A nanobody against a gluconate 2-dehydrogenase subunit 3 family protein

The surface covered by the nanobody was a set of helices and neighboring loops, part hydrophobic and part acidic, on a gluconate 2-dehydrogenase subunit 3 family protein from Actinomycetes. All structures were computed, and every change in binding reflects a model's prediction for that mutant, not a measurement. Numbering runs sequentially along each chain, not by an antibody scheme.

Target sequence: MCEEVEVTMDDVTRQGVARVMDVLLPGTEVLPRATAVDAQGELLDRVLRADPKLEPIVRRCGEQAAQTSEISLADVEQWMGEDTERLVFALHAAYYMSKDVRQALNYPGQGRVPVAEATPDQLVSPELIAPVIERGPIYVPTPE

Starting nanobody: EVQLVESGGGLVQAGGSLRLSCVASGISLYIVPMAWYRQPPGNERDWVATILGGKKDYADSVKGRFTVSRDNAKNTLYLQMNSLEPEDTATYYCWDVTRQIWGQGTLVTVSS

Predicted structure:
């Protein structure tokens, strides 16, 4: 059962997180921007359910973003201080869970798709985020 | 525009140590996933290490010998390589995972 009740971000705060995610992950010619794949939505909620200690960190970031008209990476680092690395990890884990993002990372070859129930630590493993230039199979450890 | 420049490669005797640097411009390395890869002569490019936030992962072949780190003040990614073996001979590349950008590479040669 998903524990969506434990995710307490309101819509304004979630919109703030979305804005931060687009600053971190603005997209390239190869990779989509974070909000284009709705990374701030159910994907983020999955990360927060898998590691609930991340929820207050992400929520605080979203609250700061909601009070900020123009967001820079320096702003995020200043808001989050010691929590910056954990925030960055959570937001990237959500992004890399996207099927569209994983497909873009495997272009032009074919790679193994990670198990849908993988933990955030497993989602940012070297096998998932490694480029496919070598054309070898990509192995993702089976989650517990 | 993101640019990545590796340096610190060279010739070193087996058992020795070397520290590679990757200087970034156009983005803060502190907040993006970065990786080191290497390409041995005549072979395909292999993953070496990844850093994202506080999480670091290593290929089995380098665990315990190599350490990835970064210096936020210098916007520089490091790969500390200890107990080098001839099999570590390769051109080493840093890689911006999100933007899919490679540096130019720096050659490491480990003599026996």
């Amino acid at each position: 059962m998903c524990e969506e009740v434990e995710v307490t971000m309101d819509d304004v705060t979630r919109q703030g997180v979305a804005r931060v995610m687009d600053v971190l992950l603005p997209g390239t010619e190869v990779l989509p921007r974070a909000t284009a794949v709705d990374a701030q939505g159910e994907l983020l909620d999955r990360v927060l359910r898998a590691d609930p200690k991340l929820e207050p960190i992400v929520r605080r970031c979203g609250e700061q973003a909601a009070q900020t008209s123009e967001i820079s990476l320096a702003d995020v680092e200043q808001w989050m201080g010691e929590d910056t690395e954990r925030l960055v990890f959570a937001l990237h884990a959500a992004y890399y869970m996207s099927k569209d993002v994983r497909q873009a990372l495997n272009y032009p070859g074919q790679g193994r798709v990670p198990v849908a129930e993988a933990t955030p630590d497993q989602l940012v493993s070297p096998e998932l985020i490694a480029p496919v230039i070598e054309r070898g199979p990509i192995y993702v450890p089976t989650p517990e | 525009e993101v640019q990545l420049v590796e340096s610190g490669g060279g010739l070193v005797q087996a058992g020795g140590s070397l520290r590679l640097s990757c200087v970034a411009s156009g983005i803060s390395l502190y907040i993006v996933p970065m990786a080191w890869y290497r390409q041995p002569p005549g072979n395909e490019r292999d993953w070496v290490a990844t850093i994202l936030g506080g999480k670091k992962d290593y290929a089995d072949s380098v665990k315990g010998r190599f350490t990835v780190s970064r210096d936020n003040a210098k916007n520089t990614l490091y790969l500390q390589m200890n107990s080098l073996e001839p099999e570590d001979t390769a051109t080493y590349y840093c890689w911006d995972v999100t933007r899919q950008i490679w540096g130019q590479g720096t050659l490491v040669t480990v003599s026996s």

At the start, the binder's Ile31 in CDR1 lay against the target's Leu24, Leu73 and Val88, and its Leu52 in CDR2 against Phe89, His92 and Val124. Its framework Arg70 formed a salt bridge with the target's Glu85.

The first mutant had aspartate in place of the binder's Thr98, a CDR3 residue that rested on the target's Leu25 and hydrogen-bonded to Tyr96. Carrying it, the binder was predicted to attach far more firmly, and it became the running best. In a shifted pose, Asp98 kept both contacts and added a hydrogen bond to the target's His92. A short carboxylate can accept hydrogen bonds from histidine and tyrosine at once, which probably explains the gain.

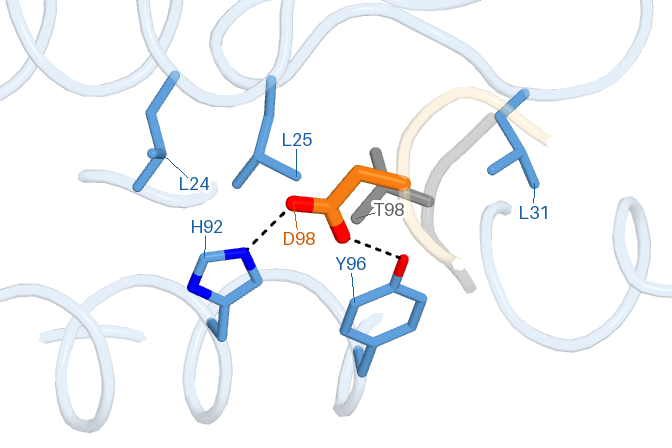
Aspartate in place of Thr98 near the target's Leu25, His92 and Tyr96, with the old side chain gray, the new one orange and target residues blue. In every panel, a dashed line is a polar contact in that particular model; the description keeps to bonds found in a majority of the models.

Tyrosine was then put in place of the binder's Thr50, which sat in CDR2 against the target's Pro126. Computed against the running best, the outcome was negative for binding, and threonine stayed. Tyr50 still met Pro126 and hydrogen-bonded to the backbone of the target's Val124, but the pose moved. Accommodating the large ring may have cost more than the bond returned.

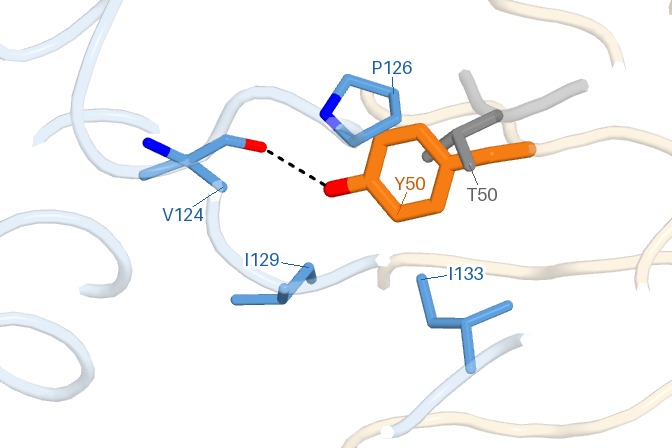
Tyrosine in place of Thr50, with the target's Val124, Pro126 and Ile129.

Another CDR2 mutant had serine in place of Asp57, which also touched the target's Pro126. It was annotated as preserving predicted affinity and was not kept. Serine made the same contact, which apparently needed no charge.

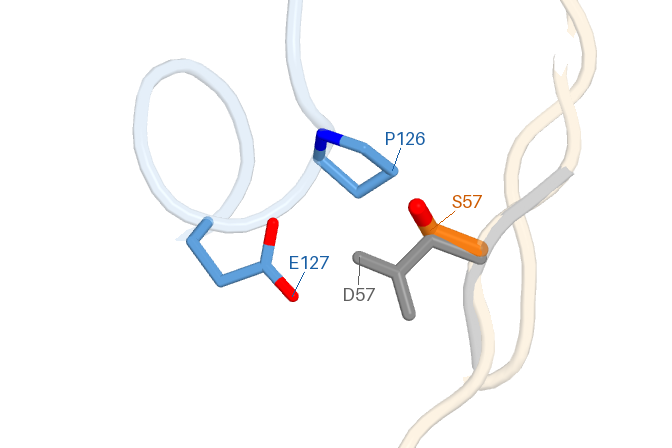
Serine in place of Asp57, with the target's Pro126 and Glu127.

Two CDR3 substitutions came together, glycine in place of Asp98 and tyrosine in place of Arg99. The aspartate had bonded to the target's His92 and Tyr96, while the arginine only grazed Val23, Leu24, Pro26, Thr28 and Leu73. With both, the binder was expected to attach far less firmly, and the pair was dropped. The model could not place this mutant reliably. Losing the carboxylate was a plausible cause, though the tyrosine could have contributed.

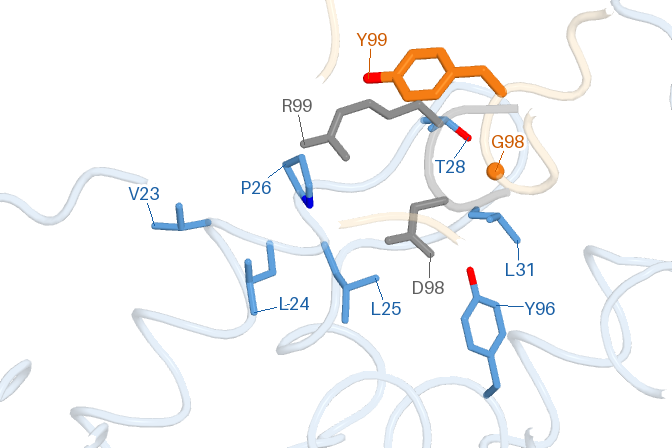
Glycine in place of Asp98 and tyrosine in place of Arg99, with the target's Leu25, Pro26, Thr28 and Tyr96.

Valine went in place of the binder's Thr50, beside the target's Pro126. The computed outcome was flat for binding, leaving the running best unchanged. The pose shifted, and Val50 leaned on the target's Leu128 instead. Valine is about the size of threonine, so alongside the tyrosine result this suggested that size mattered more here than the hydroxyl.

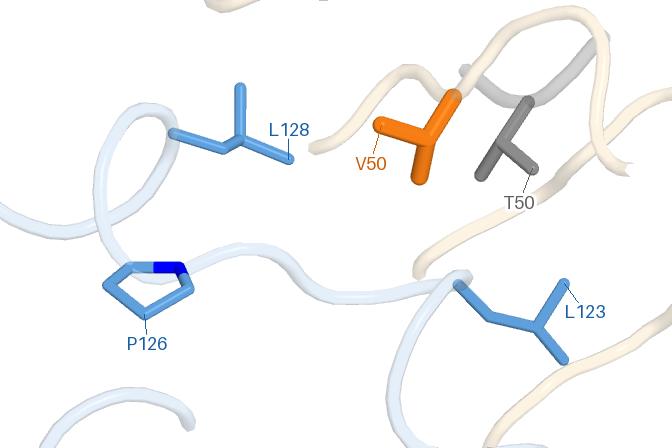
Valine in place of Thr50, with the target's Leu123, Pro126 and Leu128.

The next mutant combined asparagine in place of Tyr30 with lysine in place of Asp98. The CDR1 tyrosine had lain across the target's Glu77, Thr84 and Glu85, and the aspartate had held His92 and Tyr96. The pair was annotated as greatly lowering predicted affinity and was discarded. No trustworthy pose emerged. Lysine cannot accept hydrogen bonds as aspartate does, and asparagine covers less surface than tyrosine, so either could have hurt.

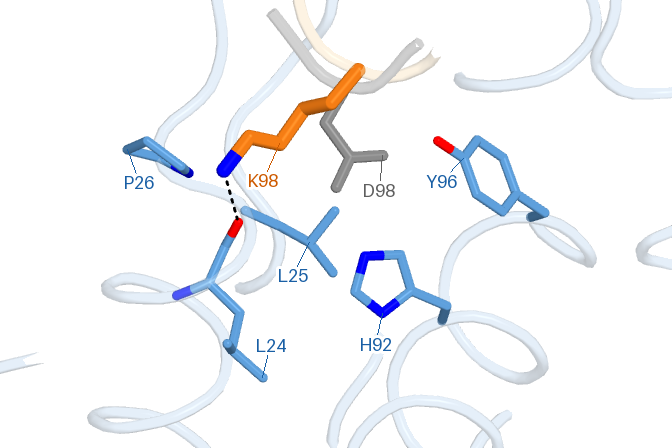
Lysine in place of Asp98, with the target's Leu25, His92 and Tyr96.

Phenylalanine was tried in place of the binder's Gln100, a CDR3 residue touching the target's Leu31. Carrying it, the binder was predicted to attach about as firmly as the running best, so glutamine remained. The ring reached the target's Val30 as well as Leu31, but this added hydrophobic contact brought no evident benefit.

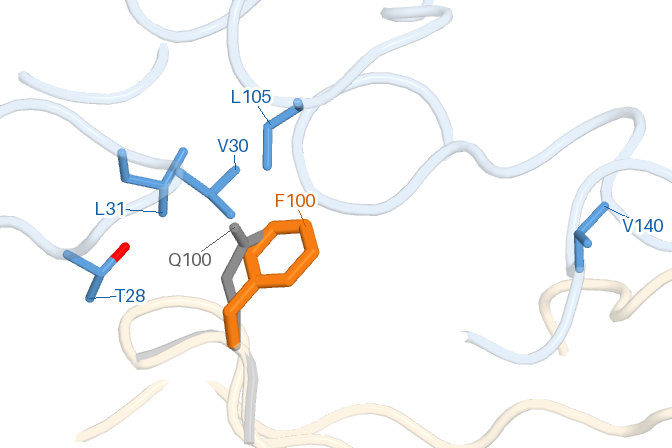
Phenylalanine in place of Gln100, with the target's Thr28, Val30 and Leu31.

Arginine was put in place of the binder's Tyr30, over the target's Glu77, Thr84 and Glu85. The computed outcome was positive for binding, and this mutant became the running best. Arg30 stayed against Thr84 and Glu85 and hydrogen-bonded to the backbone of the target's Gly81. A long, flexible side chain may have fitted this surface better than a rigid ring.

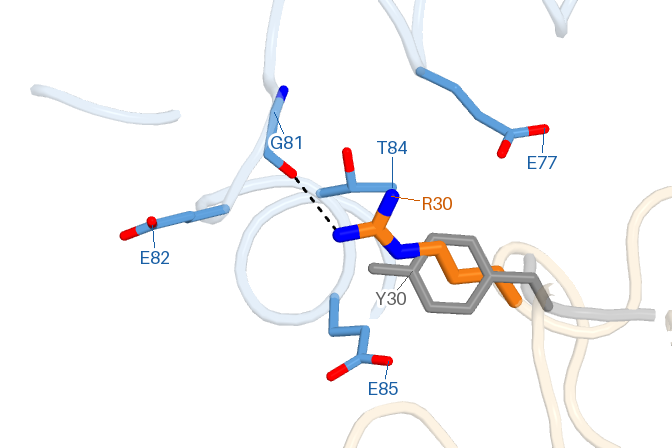
Arginine in place of Tyr30, with the target's Glu77, Gly81, Thr84 and Glu85.

Glutamate in place of the binder's Asp98 lengthened the acid that touched the target's Leu25 and bonded to His92 and Tyr96. This mutant was annotated as preserving predicted affinity, and aspartate was retained. In a shifted pose, Glu98 kept the Tyr96 bond, lost His92, and gained contact with the target's Leu31 and a backbone hydrogen bond to Thr28. The binder's Ser28 and Ile31 left the target's Glu77, and its Val97 left Ile129. Gains and losses seemed to cancel.

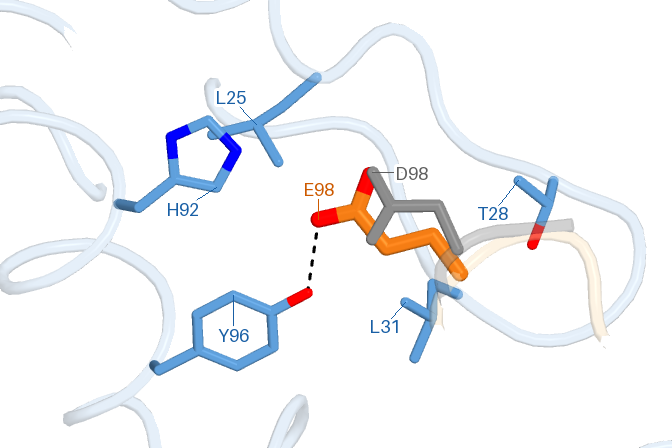
Glutamate in place of Asp98, with the old binder laid onto the new pose beside the target's Thr28, Leu31, His92 and Tyr96.

Arginine in place of Ser28 in CDR1 was paired with leucine in place of Gln100. The serine had hydrogen-bonded to the target's Glu77, and the glutamine had touched Leu31. With both, the binder was predicted to attach more firmly, making this the running best. Arg28 formed a salt bridge with Glu77, and Leu100 covered the target's Val30 and Leu31. As the pose shifted, the binder's Val97 moved from the target's Ile129 to Tyr96. Both substitutions suited their surroundings, but neither was tested alone, so the credit could not be divided.

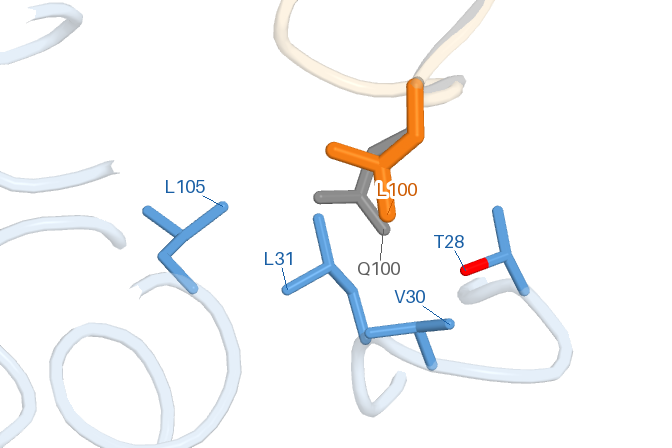
Leucine in place of Gln100, with the old binder laid onto the new pose beside the target's Val30 and Leu31.

Alanine in place of Asp98 came with tyrosine in place of Leu100, changing the binder's partners for the target's His92 and Tyr96 and for Val30 and Leu31. The computed outcome was strongly negative for binding, and neither was kept. Tyr100 maintained the leucine's contacts, but Ala98 made no hydrogen bonds and only brushed its neighbors. New bonds from the binder's Arg99 to the backbone of the target's Val23 and Leu24 did not compensate. Since a ring had been tolerated at position 100 earlier, the missing carboxylate was the likelier cause.

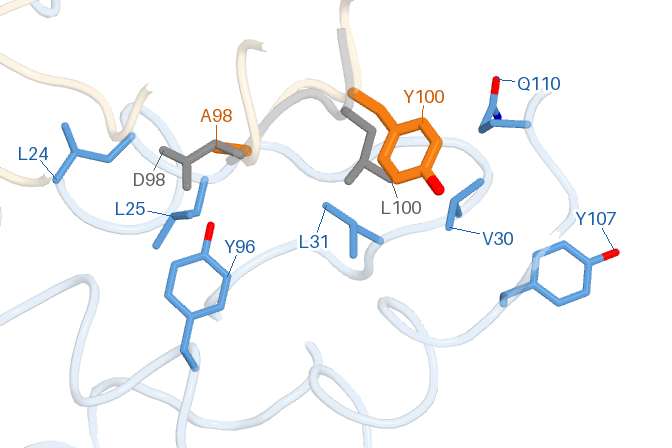
Tyrosine in place of Leu100 and alanine in place of Asp98, with the target's Leu25, Val30, Leu31 and Tyr96.

Methionine was put in place of the binder's Pro33, which lay in CDR1 against the target's His92. The mutant was annotated as enhancing predicted affinity and became the running best. Met33 settled on the target's Tyr96, and the shifted pose let the binder's framework Asn72 hydrogen-bond to Glu85. Methionine packs well against aromatic rings, though the repositioning may also have helped.

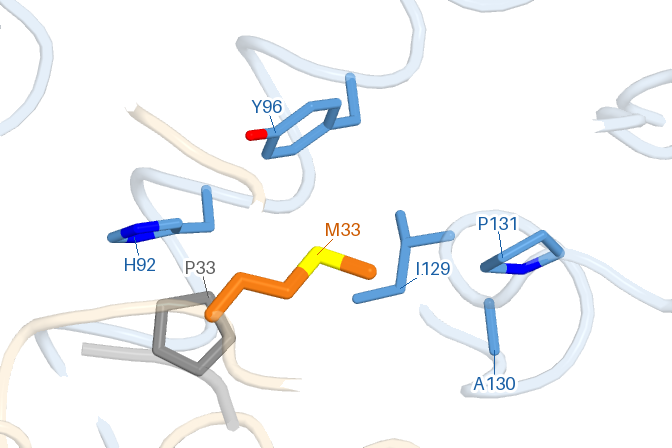
Methionine in place of Pro33, with the target's His92, Tyr96 and Ile129.

Leucine then went in place of the binder's Arg30, which by now formed salt bridges with the target's Glu77 and Glu85 besides its Gly81 bond. Carrying leucine, the binder was expected to attach about as firmly, and arginine stayed. Leu30 lay against Glu77, Thr84 and Glu85 without polar bonds. The pose shifted, breaking the bond from the binder's Asn72 but bringing its Trp47 onto the target's Pro126 and its Thr50 and Leu52 onto Val124. Positive charge was apparently dispensable here, perhaps because packing elsewhere made up for it.

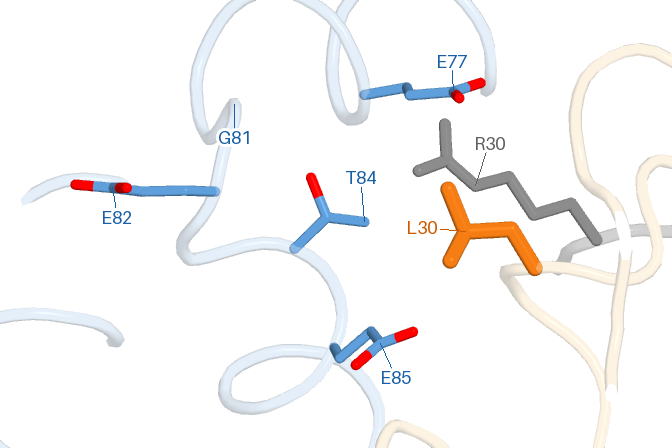
Leucine in place of Arg30, with the target's Glu77, Gly81, Thr84 and Glu85.

Tyrosine was tried in place of the binder's Asp98, the partner of the target's His92 and Tyr96. Computed against the running best, the outcome was negative for binding, and it was set aside. Tyr98 spread along the neighboring target loop, bonding to the backbone of Leu25, Gly27 and Pro32, but gave up His92 and Tyr96. In the altered pose, the binder's Val97 lost the target's Tyr96 and its Leu100 lost Leu31. Broader contact seemed a poor trade for the aspartate's well-placed bonds.

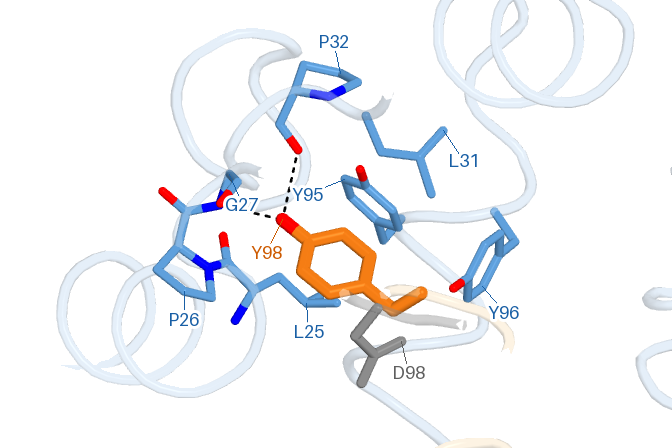
Tyrosine in place of Asp98, with the target's Leu25, Gly27, Pro32 and Tyr96.

Glutamate in place of Asp98 was revisited in the current binder, where the aspartate still bonded to the target's His92 and Tyr96. This time it was annotated as lowering predicted affinity, and aspartate stayed. Glu98 made the same bonds, but the pose shifted. Although CDR1 gained contacts, the binder's Val97 came off the target's Tyr96, and its Leu100 came off Val30 and Leu31. The longer acid probably displaced packing that the earlier binder had not yet acquired.

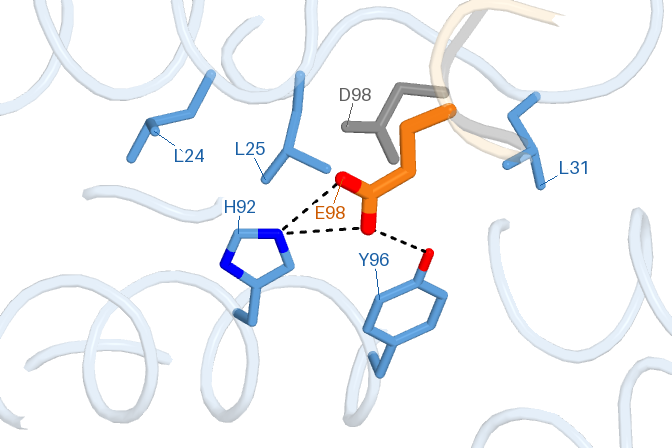
Glutamate in place of Asp98, with the target's Leu25, His92 and Tyr96.

Serine was also put again in place of the binder's Asp57, which now sat near the like-charged Glu127 of the target. Carrying it, the binder was predicted to attach with about equal firmness, and it was not adopted. Ser57 hydrogen-bonded to the target's Ser125 in a shifted pose. Removing the apparent repulsion did little, perhaps because water screened those charges.

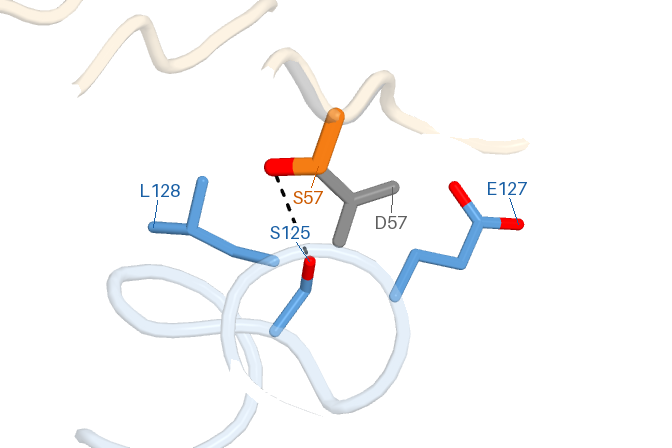
Serine in place of Asp57, with the old binder laid onto the new pose beside the target's Ser125 and Glu127.

The best design overall carried Arg28, Arg30, Met33, Asp98 and Leu100. It was predicted to bind far better than the starting nanobody, with a confidently modelled interface.

Final nanobody: EVQLVESGGGLVQAGGSLRLSCVASGIRLRIVMMAWYRQPPGNERDWVATILGGKKDYADSVKGRFTVSRDNAKNTLYLQMNSLEPEDTATYYCWDVDRLIWGQGTLVTVSS

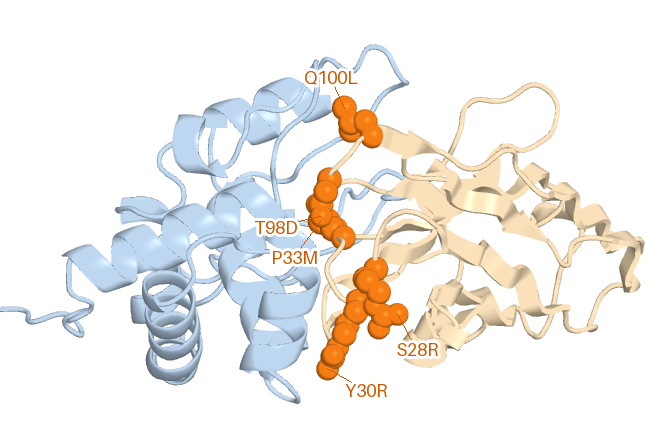
The whole final complex, with the target pale blue, the binder pale orange and side chains that differ from the start as orange spheres.

Above all, the predictions favored a short acid at binder position 98, bonded to the target's His92 and Tyr96. Around it they favored hydrophobic packing, with the binder's Met33 and Val97 on the target's Tyr96 and, less certainly, its Leu100 on Val30 and Leu31. The binder's Ile31 and Leu52 covered further hydrophobic surface, though neither was varied. The target's Glu77 and Glu85 were met by the binder's Arg28, Arg30 and Arg70, but leucine served about as well at position 30. Binder position 57 was indifferent to aspartate or serine. The predictions argued against a bulky ring at binder position 50, against removing or lengthening the acid at 98, and against new contacts gained at the expense of the packing around it.